# Antibody Fv designs against a Bacillota head-tail connector protein

The target is a head-tail connector protein from Bacillota, or possibly one domain of it: MSQELLNETKEYLRIEVDYTEEDPFLSNLILAAKEYVKNATSVVVDDSNGLHRLAIFILISHWYENREAVSTGSVSKNLEFSLKSILLQIENCYSGDVL

The starting Fv, with VH and VL each numbered sequentially: VH: EVQLQQSGTVLARPGASVKMSCEASGYDSSYSESHWVKQRPGQGLEWIGAILMLDGETSYIQKFKGKAKLTAVTSTTSVYMELSSLTNEDSAVYYCTLIGLIPMNTYWGQGTLVTVSA VL: EIVLTQSPVTLSVTPGDSVSLSCRASRDVGRELHWFQQTSHESPRLLIKYSSRLGSGIPSRFSGSGSGTDFTLSINSVETEDFGMYFCQQDFDEFLTFGGGTKLEIK

The two are predicted to dock like this:
């Protein structure tokens, strides 16, 4: 787990970087988000890819703010709609198509 | 500061169509959705539908399928809603919203008043 | 379609009173229930997200609670600027819905 990604996650969620009490939880959310994207697209998340990062941050933000949902690793139907086009684009790029 | 500016008041005849706009400024989210809401005078809020800014994918509640059409301009933060086959029941204020997803936040336009009268 | 039922329809209070507004969902929505305030002649604004998280810039006299089907918005020591309409809204389902609203008015 990259400390840079953890710190950036805190930044997006507006958590002070030196507030480390939730670091284990945030690390678990990062892993869960990466696994969700991999399962949905068959593409392993690339931490340097902007679209991949957007997908995981949407998931992390949702689960951070709606913590009851995180235990199942699932998303509501509304969130699936929000992620649909992002996940399709991730899948298309992995198939080797030039964008 | 995110601001949503909606187009001005519309006076329309029954049976006509109207197209209104919503323009976002000060917005810096990587992805967003625009959701549209109807409010008749003295009434509650009614969700119409949403459009994803990334690719224009839409979702509508059944009541507004065929009544409302959302479109977005690919290179801007402009969203349009067209209402067709207007009746007196369509007289309302129509709000656009922009939903940021990281973290969740909702921004509202000032509303567009549509008045349908013979 | 998930129906949200708000009660009471109208609540008449004096400034300084503390109040609770109810929203009941027809199905389990987890914590994907949000509250909006609409004061006279203005656009709605987000008060509470995910049942209990305070929106940006919202005074701490507002709070929310609940999960599943029963949700409460509380206002501790109502101020004159708080009079207006309060709507709950769910975004659990693919189609979003609002409650019918509760009017908070001066007694």
């Amino acid at each position: 787990m990259s400390q840079e990604l953890l710190n950036e996650t805190k930044e997006y969620l507006r958590i002070e970087v030196d507030y480390t009490e939730e670091d284990p939880f945030l690390s678990n959310l990062i892993l869960a988000a990466k696994e969700y994207v991999k399962n949905a697209t068959s593409v392993v998340v690339d931490d340097s890819n902007g679209l991949h990062r957007l997908a995981i941050f949407i998931l992390i933000s949702h689960w951070y703010e709606n913590r009851e949902a995180v235990s199942t690793g699932s998303v509501s139907k509304n969130l699936e709609f929000s992620l649909k086009s992002i996940l399709l684009q991730i899948e298309n790029c992995y198939s080797g198509d030039v964008l | 500061e995110v601001q949503l500016q909606q187009s001005g008041t519309v006076l329309a005849r029954p049976g006509a169509s109207v197209k209104m706009s919503c323009e976002a400024s000060g917005y810096d989210s990587s992805y967003s959705e625009s959701h549209w809401v109807k409010q008749r005078p003295g009434q509650g809020l009614e969700w119409i539908g949403a459009i994803l800014m990334l690719d224009g994918e839409t979702s509508y509640i059944q009541k507004f399928k065929g009544k409302a059409k959302l479109t977005a301009v690919t290179s801007t933060t402009s969203v349009y809603m067209e209402l067709s086959s207007l009746t007196n029941e369509d007289s309302a204020v129509y709000y656009c919203t922009l939903i940021g997803l990281i973290p969740m936040n909702t921004y509202w336009g000032q509303g567009t008043l549509v008045t349908v009268s013979a | 379609e998930i129906v949200l039922t708000q009660s009471p329809v109208t609540l008449s209070v004096t400034p300084g009173d503390s109040v609770s507004l109810s929203c009941r969902a027809s199905r389990d929505v987890g914590r994907e229930l949000h509250w909006f305030q609409q004061t006279s002649h203005e656009s709605p604004r987000l008060l509470i997200k995910y049942s209990s998280r305070l929106g940006s810039g919202i005074p701490s006299r507002f709070s929310g609670s609940g999960s599943g089907t029963d949700f409460t918005l509380s206002i501790n020591s109502v101020e004159t600027e708080d009079f207006g309409m309060y709507f709950c809204q769910q975004d659990f389902d693919e189609f979003l819905t609002f409650g019918g609203g509760t009017k908070l008015e001066i007694k």

Nothing here is measured: all structures and binding effects are computational predictions.

## The CDR loops around target H62, S76 and F81

The design with VH E57→L, VL E32→Y and VL F92→Y is predicted to keep about the affinity of the starting Fv. VH L57 still lies against target F81, but trades the glutamate's salt bridge with target K84 for simple packing. VL Y32 gives up a hydrogen bond to target S76 and makes one to target H62, which VL Y50 stops bonding to. VL Y92 no longer packs on target S76 but keeps the main-chain hydrogen bond with target K77, and VL D91 gains contact with target N78. The gains and losses plausibly cancel, and the starting Fv stays the best design so far.

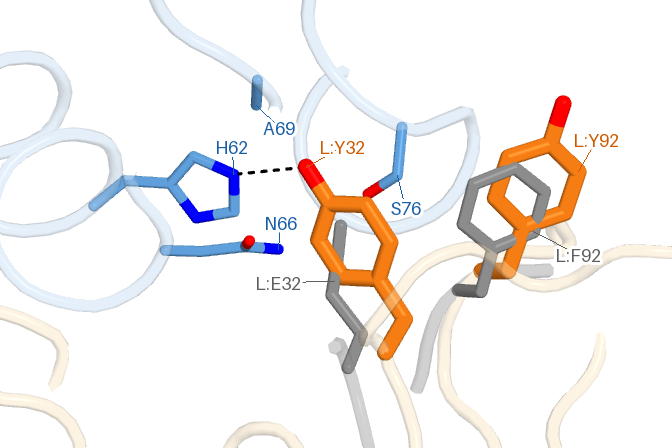
VL E32→Y and F92→Y near target H62, N66, A69 and S76, with old side chains in gray, new ones in orange and target residues in blue. In every panel, a dashed line is a polar contact in that particular model; only those that persist from model to model count as bonds in the text.

Taken together, VH S30→W, VL F92→Y and VL E94→M appear to disfavor binding strongly in the prediction. No reliable complex emerges, so there are no new contacts to inspect. In the starting Fv, VH S30 only grazes target L54, and VL E94 only grazes target K77 and N78. Since VL Y92 is tolerated in the previous design, suspicion falls on the other two mutations, perhaps on the bulk of tryptophan in place of a small serine.

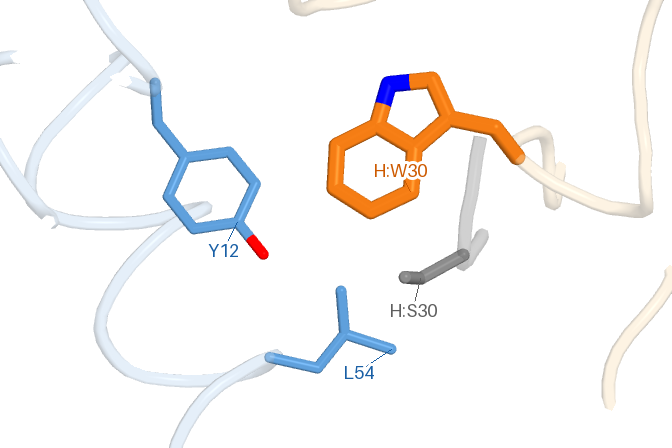
VH S30→W laid onto the earlier design's pose, beside target Y12 and L54.

For the VH P103→L and VL D91→T design, the predicted affinity declines sharply, again without a dependable pose. Neither original residue does much directly: VH P103 brushes target Y12, R14, S61 and E65, and VL D91 brushes target S76 and N78. Proline restricts the backbone, however, and this one sits between VH L101 and M104, whose main chain bonds to target S61 and E65. Loosening CDR-H3 is a possible cause, though the pair does not isolate it.

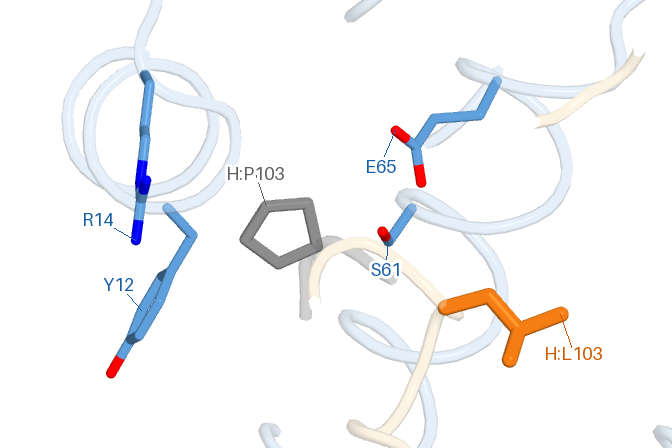
VH P103→L superimposed on the earlier design's pose, with target Y12, R14, S61 and E65.

Modelled binding after VH D28→T, VL D91→T and VL F92→L deteriorates greatly, and the Fv cannot be placed with confidence. Leucine removes the ring at VL 92 that rests on target S76, while threonine puts a branched, uncharged side chain next door. VH D28 has no lasting target contact, so any effect there would probably act through the shape or charge of CDR-H1. The contacts do not say which mutation is responsible.

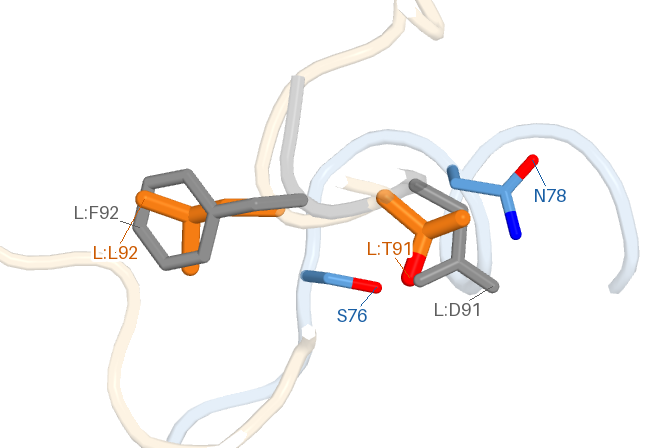
VL F92→L and D91→T beside target S76 and N78.

## CDR-H2 at target F81 and the VL face at target H62

A quick pass on VH S59→F with VL Y50→S: the pair is predicted to hurt binding badly, leaving no trustworthy pose. The VL Y50 ring normally lies across target H62, E65 and N66, and its side chain hydrogen-bonds to H62. Serine keeps a hydroxyl but has neither the reach nor the flat surface to cover that patch. Meanwhile, phenylalanine at VH 59 adds considerable bulk where a serine already meets target F81. Either could account for the loss.

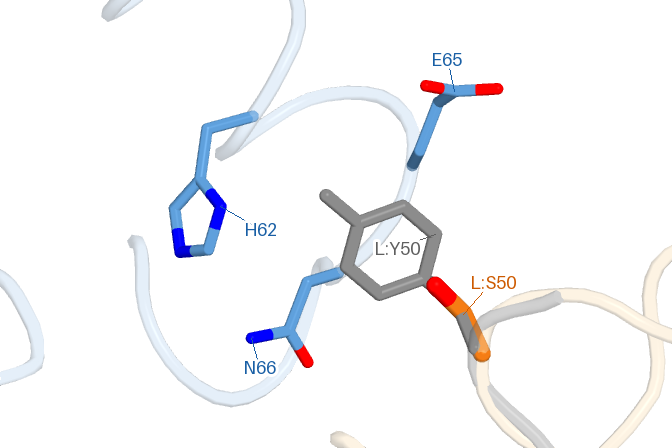
VL Y50→S laid onto the earlier design's pose, facing target H62, E65 and N66.

The design with VH E33→T, VL E32→Y and VL F92→D is expected to lose affinity for the target. Locally, much is gained. VH T33 keeps the hydrogen bond to target S82 and adds packing on F81, while VL Y32 bonds to target H62 and S74 and packs on H62, V75 and S76. VL D92 is left barely in reach of target K77, but VL D91 takes over that main-chain bond, and both it and VH H35 engage target N78.

The cost appears elsewhere. VH L101 and M104 lose their backbone hydrogen bonds to target S61 and E65, and VL R53 loses its salt bridge with E65. This suggests that the hold on the target's S61–E65 helix is worth more than the added contacts around S74–N78.

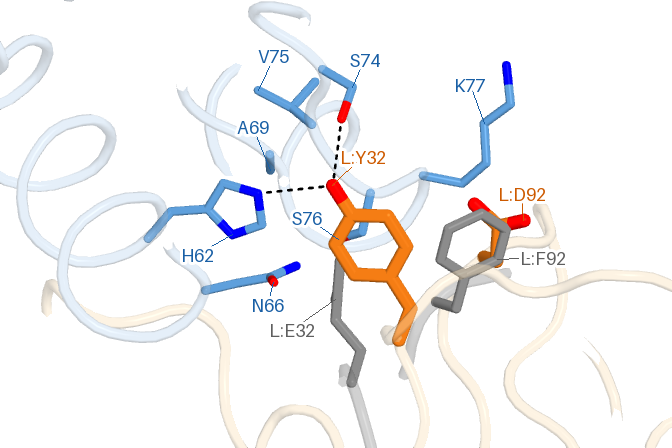
VL E32→Y and F92→D among target H62, N66, A69, S74, V75, S76 and K77.

As a set, VH L52→Q, VL Y50→L and VL F92→V appear to weigh heavily against predicted binding, and no convincing complex forms. Glutamine makes polar a leucine that packs on target F81. The VL mutations replace the rings on target H62 and S76 with smaller aliphatic groups. With all these packing positions altered at once, the loss cannot be assigned to any one.

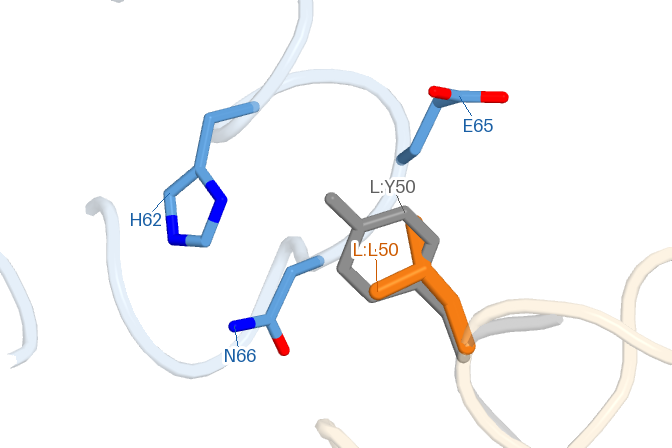
VL Y50→L overlaid on the earlier design's pose, with target H62, E65 and N66.

For the VH T58→S and S59→N design, the computed affinity holds roughly steady. VH S58 skims target F81 as the threonine does, and VH N59 packs on that ring as the serine does. VH Y31 picks up packing on target I58 and a hydrogen bond to the backbone of target S82, without a clear overall benefit. VH 59 seems to have room for a somewhat larger side chain. The starting Fv remains the best design so far.

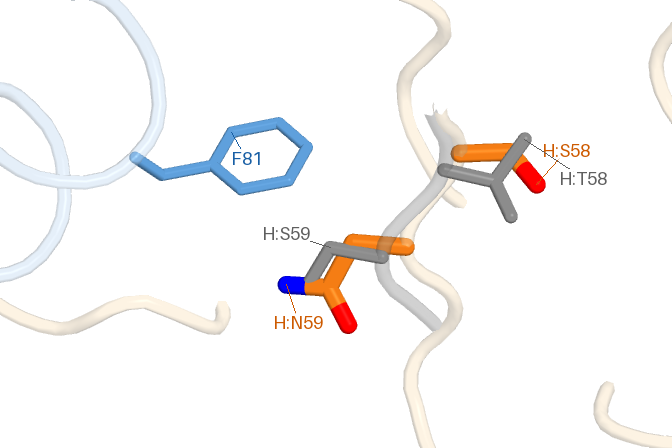
VH S59→N and T58→S next to target F81.

Predicted binding after VH L52→T and VL G30→R falls steeply, with no well-defined pose. Threonine is shorter and more polar than leucine and may cover target F81 poorly, which would fit the result with glutamine there. VL G30 makes no steady target contact, but replacing a glycine can strain a loop, so the arginine is also a candidate.

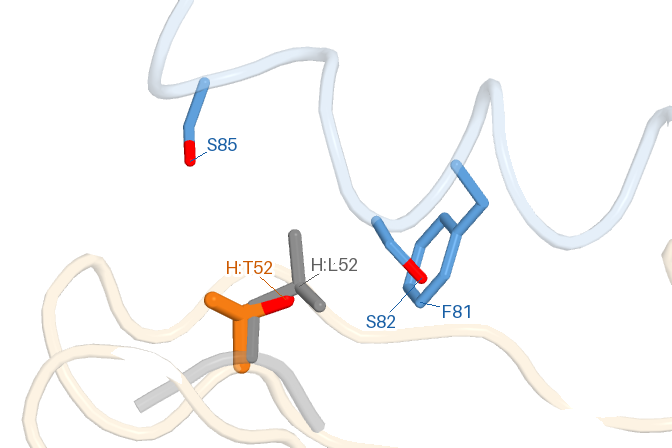
VH L52→T placed on the earlier design's pose, near target F81, S82 and S85.

At a glance, VH T58→A, VL Y50→E and VL D93→Y seem very damaging to modelled binding, and the position of the Fv becomes uncertain. VH T58 and VL D93 lie at the margins, only just reaching target F81 and target K77 and N78, respectively. Glutamate at VL 50 removes the ring and would bring a negative charge beside target E65. Serine, leucine and glutamate at this position all accompany large losses, which points to a need for the ring, although each comes with other mutations.

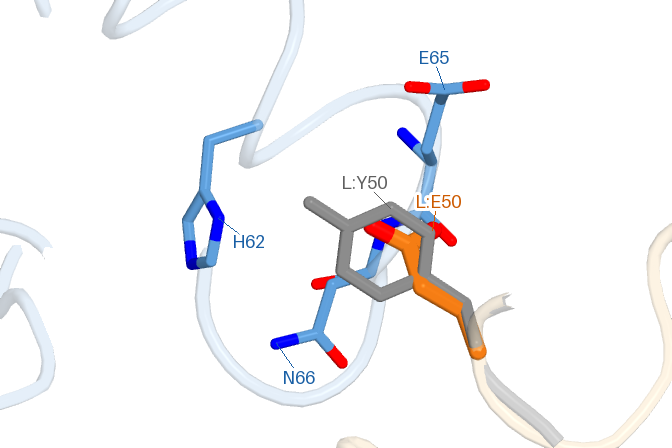
VL Y50→E laid onto the earlier design's pose, with target H62, E65 and N66.

## The CDR3 loops and their neighbors along target E65, N78 and F81

The design with VH S59→L, VH M104→R and VL F92→L is predicted to gain affinity for the target. VH L59 packs on target F81, offering that ring more nonpolar surface than serine can. VH R104 keeps the backbone hydrogen bond to target E65; its positive charge may suit the nearby glutamate, but no salt bridge appears. VL L92 gives up packing on target S76 and now makes main-chain hydrogen bonds with target N78 as well as K77.

Elsewhere, VL D91 packs on target N78, and VH Y31 gains contact with target I58 and the S82 backbone, while VL E32 loses its packing on target H62 and its bond to S76. The VH Y31 contacts also occur in the neutral T58→S, S59→N design, so they are unlikely to be the whole explanation. No single mutation can take the credit, and all three carry forward in the new best design so far.

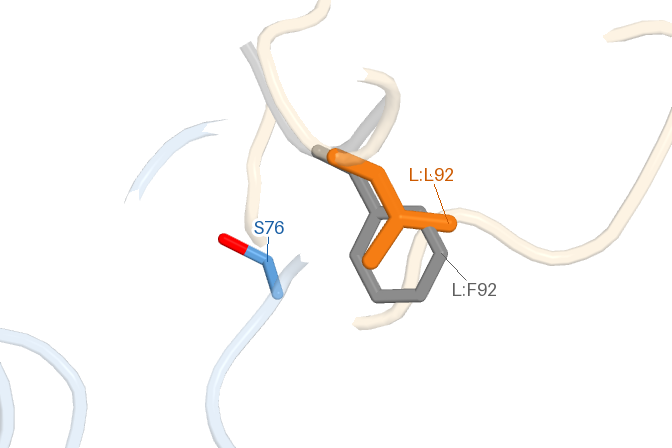
VL F92→L beside target S76.

Applied together to that design, VH L54→F, L59→M and L101→V appear to disfavor binding severely, and the prediction settles on no firm pose. All remain hydrophobic, but all change shape. VH L54 fits against target S85, I86 and Q89, where a rigid ring may be too large, and VH L59 sits on target F81. VH L101 packs on target I58 and bonds to S61 through its backbone, and a shorter, β-branched valine could disturb both. Hydrophobicity alone does not seem sufficient across these positions.

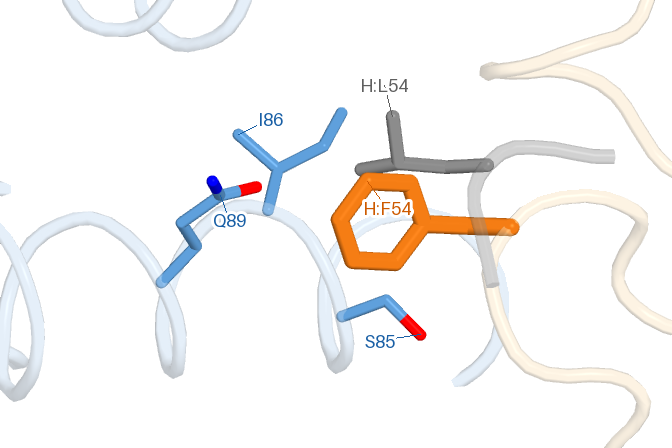
VH L54→F against target S85, I86 and Q89.

For the VL Y50→F and D91→T design, the predicted affinity improves on the best design so far. VL F50 loses the hydrogen bond to target H62 but still packs on H62, E65 and N66, which supports the idea that the ring matters more than the hydroxyl. VL T91 has only slight contact with target S76 and N78, and VL L96 now packs on N78. Shedding polar groups at the interface may lower the cost of excluding water, though the contacts do not establish this.

Both mutations carry forward. VL T91 and L92 now coexist, so the earlier loss with that pair probably reflects VH D28→T or the different surrounding residues.

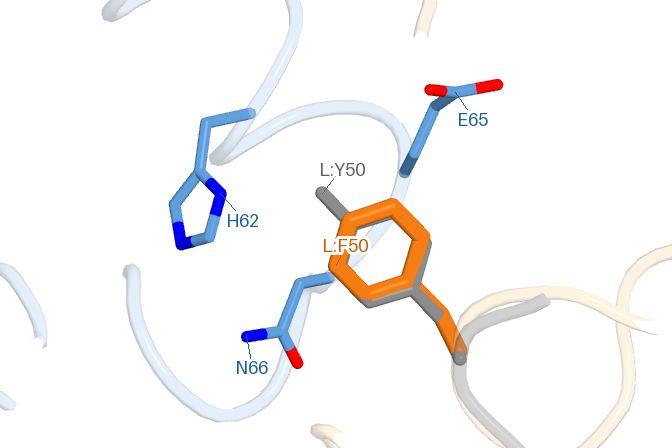
VL Y50→F facing target H62, E65 and N66.

Computed binding after VL E32→K and L96→Y deteriorates drastically, and no credible complex is found. In the best design so far, VL E32 hydrogen-bonds to target H62 and N66. Lysine reverses its charge and cannot accept hydrogen bonds, something both glutamate and the earlier tyrosine can do. Tyrosine at VL 96 may also crowd target N78, where leucine fits. The two effects cannot be separated.

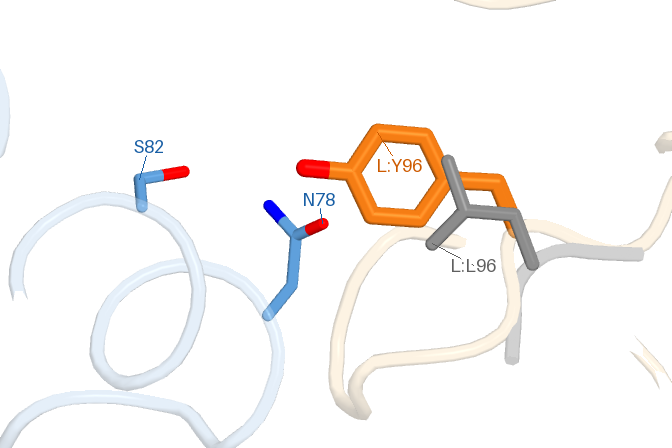
VL L96→Y laid onto the earlier design's pose, near target N78 and S82.

A quick look at VH S30→F with VH L59→F: the pair is predicted to hurt binding greatly. A complex still forms, with VH F59 on target F81, while VH F30 finds no steady contact where serine grazes target L54. VH E33 even adds packing on target S82, and VH L54 on target Q89, so the contacts do not explain the drop. Still, every design with an aromatic residue at VH 30 or VH 59 fares much worse, hinting that such bulk suits one or both poorly. Neither mutation is kept.

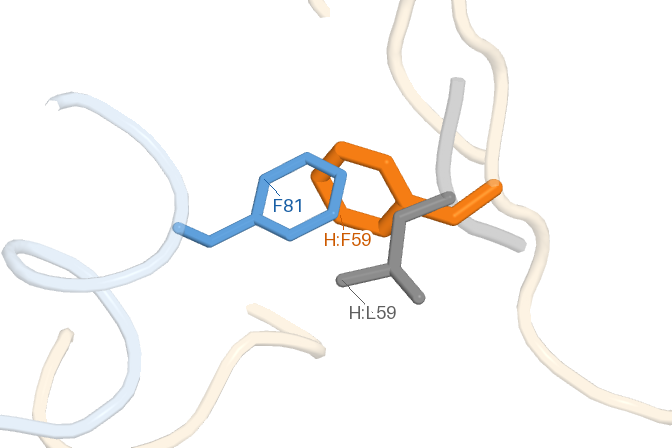
VH L59→F beside target F81.

## The whole interface

The best design overall carries VH S59→L and M104→R with VL Y50→F, D91→T and F92→L. It has a confidently modelled interface and is predicted to bind far better than the starting Fv.

Its sequence: VH: EVQLQQSGTVLARPGASVKMSCEASGYDSSYSESHWVKQRPGQGLEWIGAILMLDGETLYIQKFKGKAKLTAVTSTTSVYMELSSLTNEDSAVYYCTLIGLIPRNTYWGQGTLVTVSA VL: EIVLTQSPVTLSVTPGDSVSLSCRASRDVGRELHWFQQTSHESPRLLIKFSSRLGSGIPSRFSGSGSGTDFTLSINSVETEDFGMYFCQQTLDEFLTFGGGTKLEIK

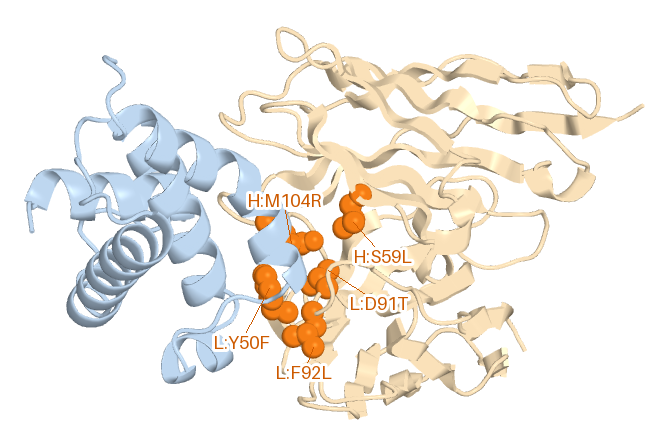
The whole final complex, with the target in pale blue, the Fv in pale orange and the side chains that differ from the start as orange spheres.

The predictions favor medium-sized aliphatic side chains on the target's nonpolar patches. VH L52 and L59 cover target F81, VH L54 meets target S85 and I86, and VH L101 and I102 share target I58, with I102 also reaching target Y12 and F57. VH Y31 spans target L54, I58 and I86. At the polar edge, VH E33 bonds to target S82, VH D55 to target S85, and VH E57 pairs with target K84, although that salt bridge seems replaceable.

Around target H62, E65 and N66, they favor an aromatic ring at VL 50, with no need for a hydroxyl, and a hydrogen-bonding partner such as glutamate at VL 32. VL K49 and R53 supply positive charge for target E65, though R53 also lies near the like-charged target R67. Main-chain bonds appear worth preserving, from VH 101 and 104 to target S61 and E65, and from VL 92 to target K77 and N78.

The predictions argue against non-aromatic residues at VL 50, polar replacements for VH L52, large rings at VH 30 or 59, and extra contacts bought at the expense of the S61–E65 helix. They also suggest caution with VH P103, VH D28 and VL G30, which may shape their loops despite little target contact. Each warning rests on combined mutations, so it marks a likely risk rather than an isolated effect.